Side-chain changes in a minibinder against a nuclear transport factor 2 family protein

The binder covered a surface of strands, loops and a short helical stretch, where aromatic side chains lay among charged and polar ones. This surface belonged to a nuclear transport factor 2 family protein from Flavobacteriaceae.

Target sequence: MKKVIVVCIAIFGFQISQAQTQTEAIAKTLQKYMEGSSYNKLELLESAFIQNATLYLTGRDGDFKRYTPKEYTAFFKNKKKGEFNGRVAKILATEVIKDIATAKVEIAGPNRSWVYIDLFLLKKTEKGWLIISKTATRIDESKN

Starting sequence of the 63-residue minibinder: QLTSAEKKAEAFERETSDFTEEQKKQFIAYLEKNGYTLDEWLSFPGEGNSDLLVAAFAALLKK

The two are predicted to dock like this:
């Protein structure tokens, strides 16, 4: 009886550790996105994505467009690499289903002057977890 | 139905609604100093460094 209980606890502990390991690996990939975009590290930012990833984003002109990761990095080109640009990112949720995942990330500007929610799709590949798609929307109320 | 130019003009007015006409001209020059044409800036999504430029310019005006 005690030996059976110990084996069951070990099996359950292994399953919990496996889920935590995948979540940590996804967080590392999201950290590449967050550090790349908050500190203008364009190669690091691009490396968070699979090569053929697509971002679905709305321009200031109101047009909903598709962007490659390379095109997305151009949005950060005017600041010094490694300098904090005022974007603060926070992972709100991660869900893992086998070899696919979703993530929700909040992005806020200086003093939370604007706030976006990013939704990511991720895939576990031979090279690890990579972002395959992203979309985003602004959620802050203009001016309070 | 708005043209592309009309959409961009409307977006510019919305993004710079707190600026005087002189400040709007100064903001366009500020964008160019930071490596963006006005057209590029209006076409980009709001999540990048280009979004930070409005707030950064507004902070300079308070000094």
């Amino acid at each position: 009886m005690k030996k059976v209980i110990v084996v069951c606890i070990a099996i359950f502990g292994f399953q919990i550790s496996q889920a935590q390991t995948q979540t940590e690996a996804i967080a590392k990939t999201l950290q590449k996105y967050m550090e790349g975009s908050s500190y203008n590290k364009l190669e690091l930012l691009e490396s968070a994505f699979i090569q053929n990833a697509t971002l679905y984003l709305t321009g200031r002109d109101g047009d909903f467009k598709r962007y490659t990761p390379k095109e997305y990095t151009a949005f950060f080109k005017n600041k010094k690499k490694g300098e904090f640009n005022g974007r603060v990112a926070k992972i709100l949720a991660t869900e893992v289903i086998k070899d696919i995942a979703t993530a929700k990330v909040e992005i806020a500007g200086p003093n939370r002057s604007w706030v976006y929610i990013d939704l990511f799709l991720l895939k576990k590949t031979e090279k690890g977890w990579l972002i395959i798609s992203k979309t985003a929307t602004r959620i802050d109320e203009s001016k309070n | 139905q708005l043209t592309s130019a009309e959409k961009k003009a409307e977006a510019f007015e919305r993004e710079t609604s707190d600026f005087t006409e002189e400040q709007k001209k100064q903001f366009i020059a500020y964008l160019e100093k930071n490596g963006y044409t006005l057209d590029e800036w209006l076409s980009f999504p709001g999540e990048g460094n280009s979004d930070l430029l409005v707030a950064a310019f507004a902070a300079l005006l308070k000094k």

All structures were computer models, and every effect on binding was predicted from them rather than measured. Each variant was made from the best design at that point, called the parent sequence.

Variant 1. E47K+D51K reversed two binder charges. Loop residue Glu47 had formed a salt bridge with target Lys134 and hydrogen-bonded to Tyr72, while Asp51, in binder helix 4, had paired with target Arg60 and rested against Trp114. Together the changes sharply lowered predicted affinity. No reliable complex emerged, but repulsion from the target's basic side chains was a plausible cause.

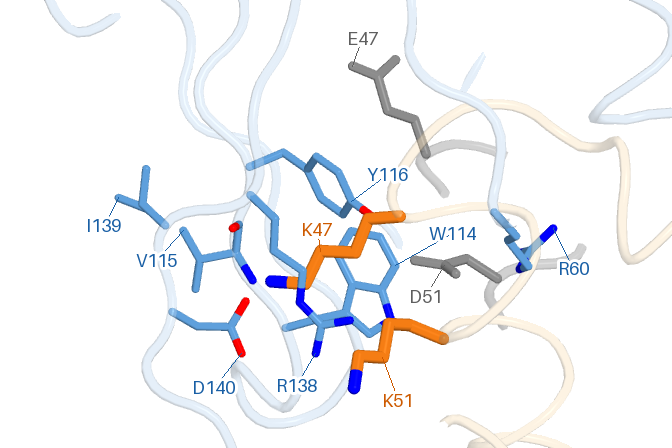
E47K+D51K overlaid on the parent's pose near target Arg60, Trp114 and Tyr116, with old side chains gray, new ones orange and target residues blue. Each close-up shows one of several predicted models, with close polar atoms joined by dashes; the discussion ignores those that don't recur across predictions.

Variant 2. E47G removed the glutamate side chain, which had also lain against target Tyr116 and Ala136, close to Asp118. The predicted effect on binding was neutral, and the parent sequence stayed. Gly47 kept only the backbone hydrogen bond to target Arg87. Relief from repulsion by Asp118 may have offset the lost contacts.

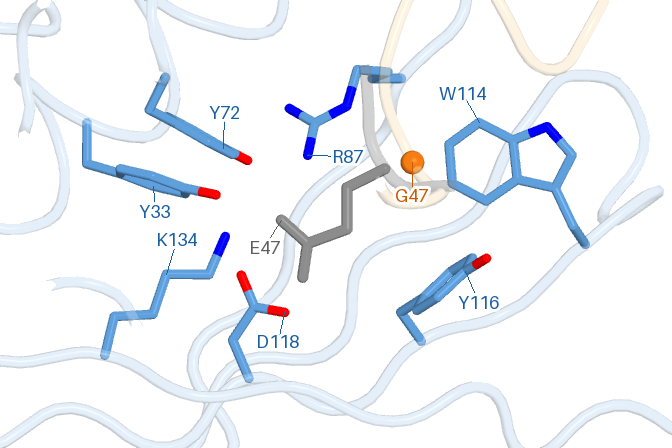
E47G beside target Tyr72, Arg87, Asp118 and Lys134.

Variant 3. E47L+D51F put hydrophobic residues in place of the acids that paired with target Lys134 and Arg60. The interface was predicted to become weaker. The binder could not be placed with confidence. Since Glu47 had been dispensable, loss of Asp51 was a reasonable suspect, although neither change was tested alone.

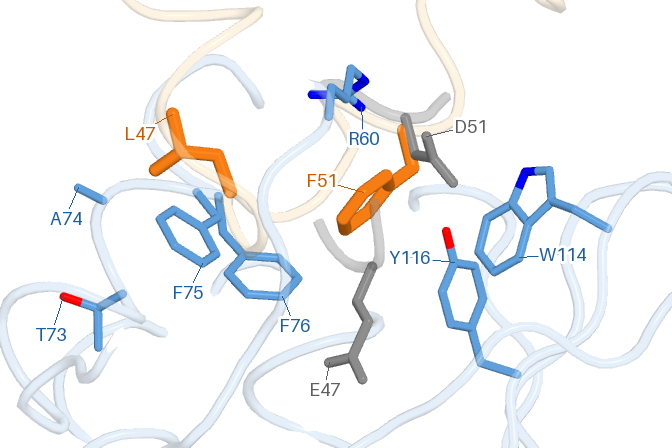
E47L+D51F overlaid on the parent's pose near target Arg60, Phe75 and Trp114.

Variant 4. Y36T+W41D replaced two binder aromatics. Loop residue Tyr36 had hydrogen-bonded to the backbone of target Phe75 and touched Lys77 and Asn78; Trp41, in binder helix 3, had lain against target Arg60. Predicted binding deteriorated greatly. The models gave no dependable arrangement, though the smaller side chains probably could not replace the packing of the rings.

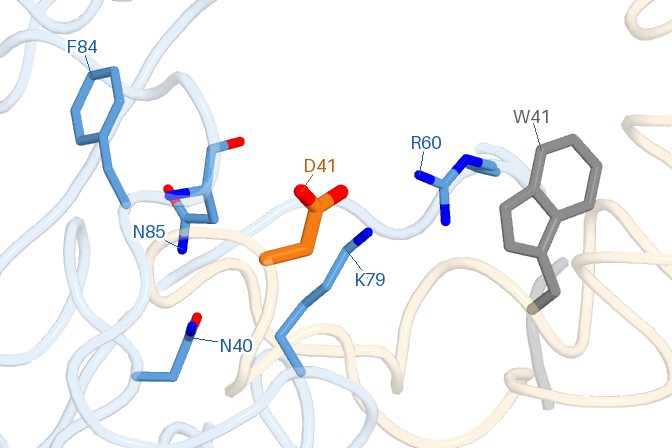
W41D overlaid on the parent's pose, with target Arg60, Lys79 and Asn85.

Variant 5. E47G+S50T combined removal of the glutamate with an added methyl group in helix 4, where Ser50 had hydrogen-bonded to target Arg60. Computed affinity held steady, and neither change was kept. Thr50 still bonded to Arg60, and Gly47 to target Arg87, suggesting that threonine's hydroxyl could stand in for serine's.

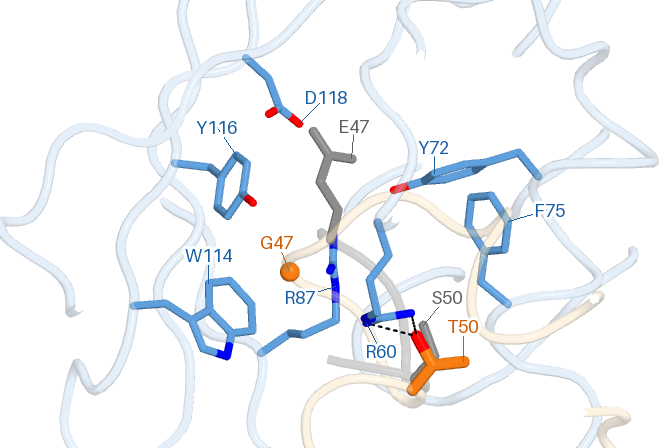
E47G+S50T with target Arg60, Arg87 and Tyr116.

Variant 6. D18E+L42Q lengthened a loop aspartate that had no steady target partner and replaced Leu42 in helix 3, whose backbone bonded to those of target Arg60 and Asp61. The pair lowered predicted affinity. With no trustworthy model of the complex, contacts could not explain why.

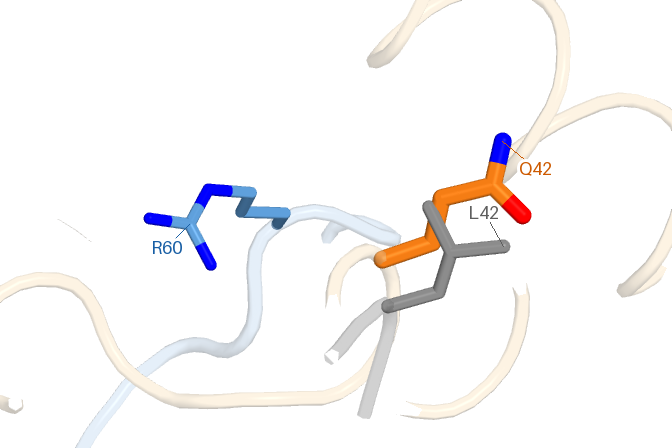
L42Q near target Arg60.

Variant 7. L42F+S43M enlarged neighbors in helix 3. Both had used their backbones, Leu42 to bond with target Arg60 and Asp61, and Ser43 with target Lys65 and Tyr67. The computed effect on binding was negative. The binder's placement was uncertain, but added bulk may have hindered the close approach of the chains.

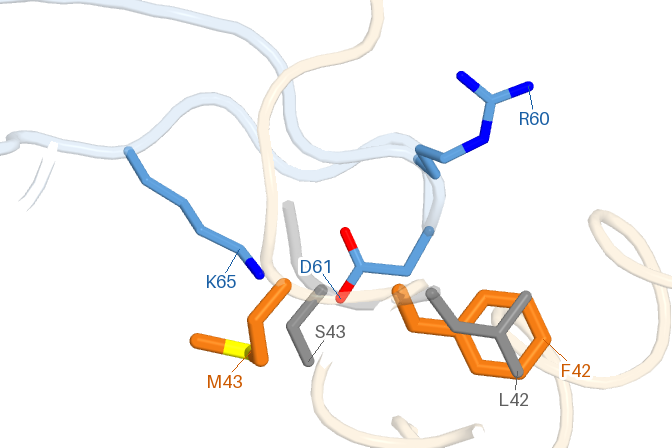
L42F+S43M near target Arg60, Asp61 and Lys65.

Variant 8. W41D+S43R introduced charges where binder Trp41 had met target Arg60 and binder Ser43 had met target Lys65 and Tyr67. The interface was expected to become much weaker. No convincing pose was found. Both variants containing W41D fared badly, which cast suspicion on that change without isolating it.

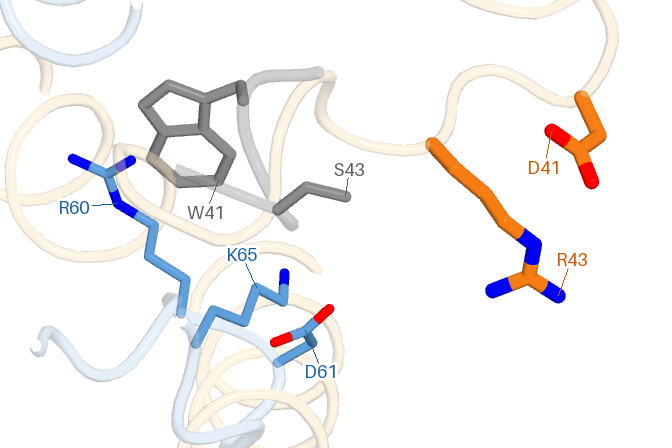
W41D+S43R overlaid on the parent's pose near target Arg60, Asp61 and Lys65.

Variant 9. F44M changed a loop residue that had packed against target Phe75 and shared a backbone hydrogen bond with Arg60. Predicted binding improved, and this variant became the parent sequence. Met44 kept both contacts, while binder Glu15 gained a salt bridge to Arg60 and binder Tyr36 settled against Phe75, although hydrogen bonds were lost elsewhere. Flexible methionine may have preserved the hydrophobic contact while letting its neighbors adjust.

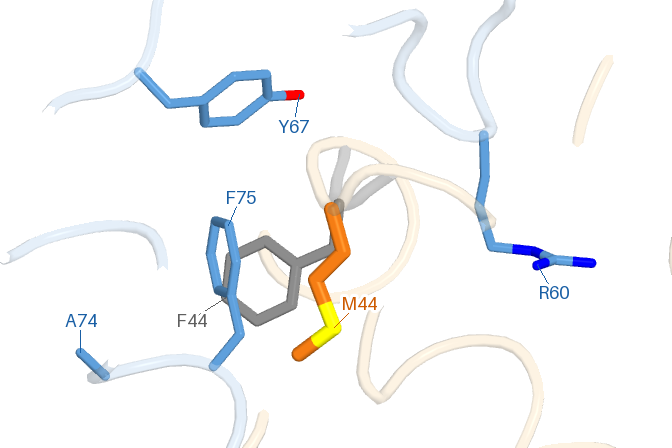
F44M beside target Arg60, Tyr67 and Phe75.

Variant 10. E47G+A55D removed the glutamate, now paired with target Arg87 and Lys134 but still near Asp118, and replaced Ala55 in binder helix 4, which had no steady contact. Computed affinity improved, and both changes entered the parent sequence. Asp55 hydrogen-bonded to target Ser113 and Trp114, and Gly47 retained its backbone bond to Arg87. The earlier neutrality of E47G pointed to the new bonds as the likely benefit, though A55D was never tested alone.

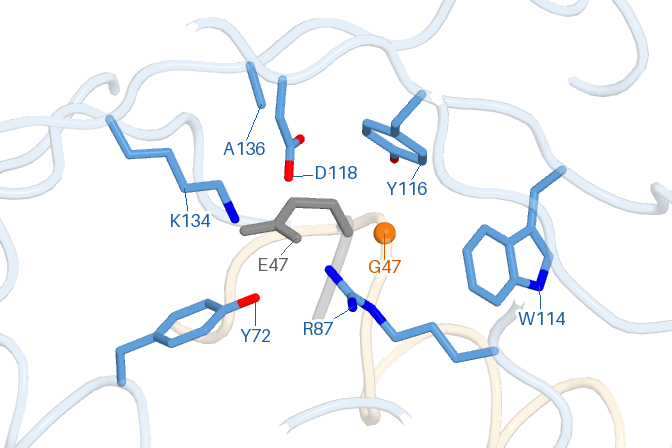
E47G with target Arg87, Tyr116, Asp118 and Lys134.

Variant 11. E15D shortened the helix 1 acid that paired with target Arg60. The change raised predicted affinity and was carried forward. Asp15 kept the salt bridge, and some packing elsewhere was lost. A shorter side chain may have sacrificed less freedom on pairing, but the contacts alone did not explain the gain.

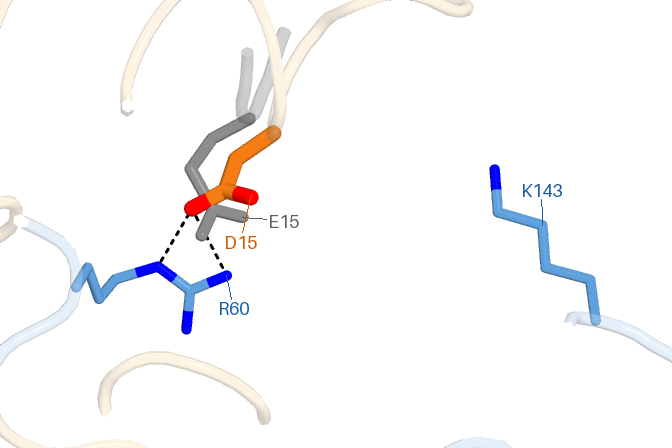
E15D with target Arg60 and Lys143.

Variant 12. R14V replaced the helix 1 arginine that had hydrogen-bonded to the backbone of target Arg60. The predicted effect on binding was negative. Val14 merely grazed target Asn144, and binder Lys7 lost its salt bridge to target Asp63. Short, nonpolar valine could not supply the arginine's hydrogen bond, which probably contributed.

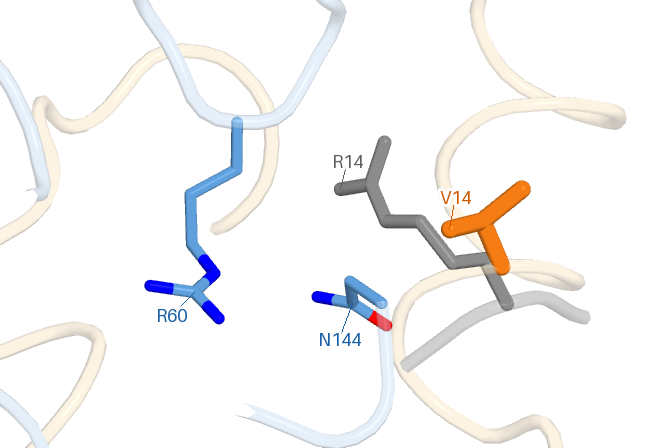
R14V with target Arg60 and Asn144.

Variant 13. G47Y placed a large ring at the loop glycine, whose only contact was its backbone bond to target Arg87. The modelled interface became much weaker. Yet Tyr47 touched target Leu57, Tyr72, Arg87, Tyr116 and Ala136, and hydrogen-bonded to Lys134. These contacts did not account for the loss; fitting the ring may have strained the loop or shielded target charges from water.

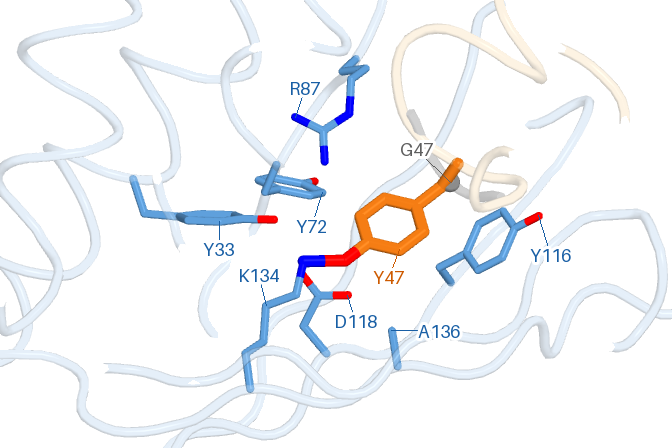
G47Y among target Tyr72, Arg87, Tyr116 and Lys134.

Variant 14. L42A trimmed the helix 3 leucine whose backbone bonded to target Arg60 and Asp61. Predicted binding persisted essentially unchanged, and the parent sequence kept leucine. Ala42 made the same bonds, suggesting that the main chain did the work here.

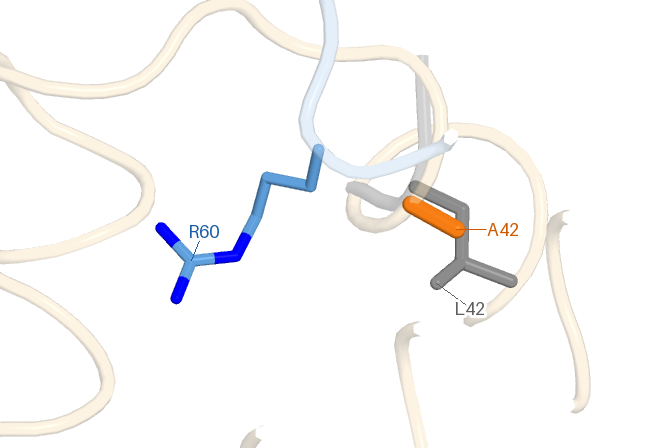
L42A near target Arg60.

Variant 15. F12W enlarged a helix 1 aromatic that had no lasting target contact. Computed affinity held steady, and the change was not adopted. Trp12 likewise found no partner, probably explaining the lack of effect.

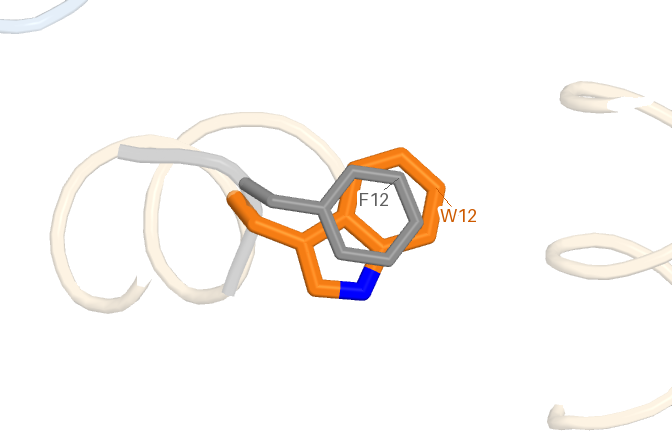
F12W, with no target residue close enough to be drawn.

Variant 16. G35E added an acid at a loop position that had only brushed target Asn78. It left predicted affinity about the same and was not kept. Glu35 made no steady contact and presumably faced the solvent.

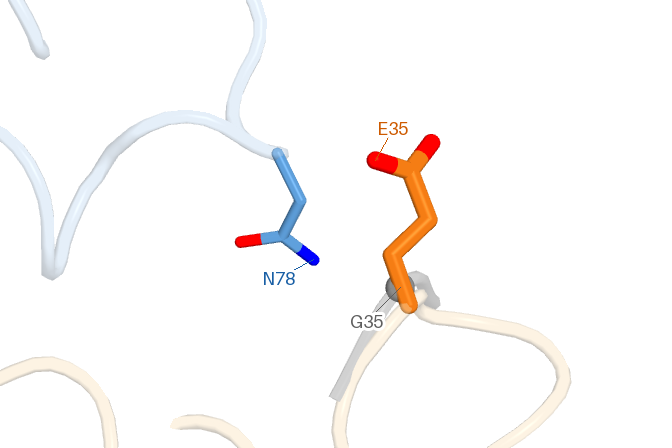
G35E near target Asn78.

The best design was variant 11, carrying E15D+F44M+E47G+A55D. Its interface was modelled with confidence, and it was predicted to bind far better than the starting design.

Final sequence: QLTSAEKKAEAFERDTSDFTEEQKKQFIAYLEKNGYTLDEWLSMPGGGNSDLLVDAFAALLKK

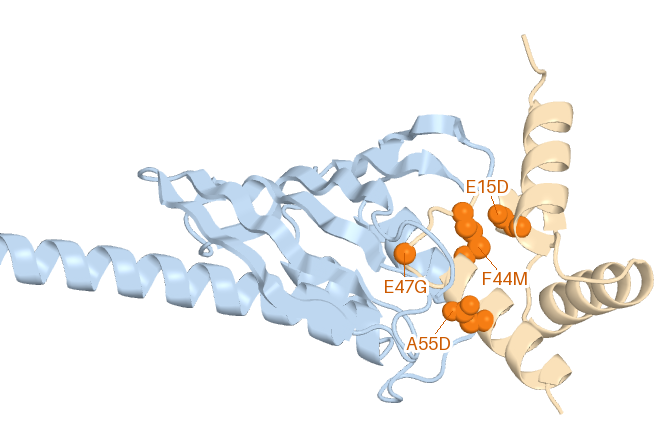
The final complex, with the target pale blue, the binder pale orange and side chains that differ from the start as orange spheres.

The predictions favored a binder that surrounded target Arg60, using short acids at binder positions 15 and 51, arginine at 14, tryptophan at 41, a small hydroxyl side chain at 50, and the backbone at 42 and 44. Target Phe75 was met by binder Tyr36, Pro45 and a flexible, hydrophobic Met44. Target Trp114 was met by binder Asp51, Leu52 and a hydrogen-bonding Asp55. Glycine sufficed at position 47 and alanine at 42, while positions 12 and 35 tolerated the changes tried.

The predictions disfavored tyrosine at 47, despite its many contacts, and valine at 14. On the less direct evidence of paired changes, they also argued against replacing the acids at 47 and 51 with basic or hydrophobic residues, giving up the aromatics at 36 and 41, or putting longer side chains at 42 and 43.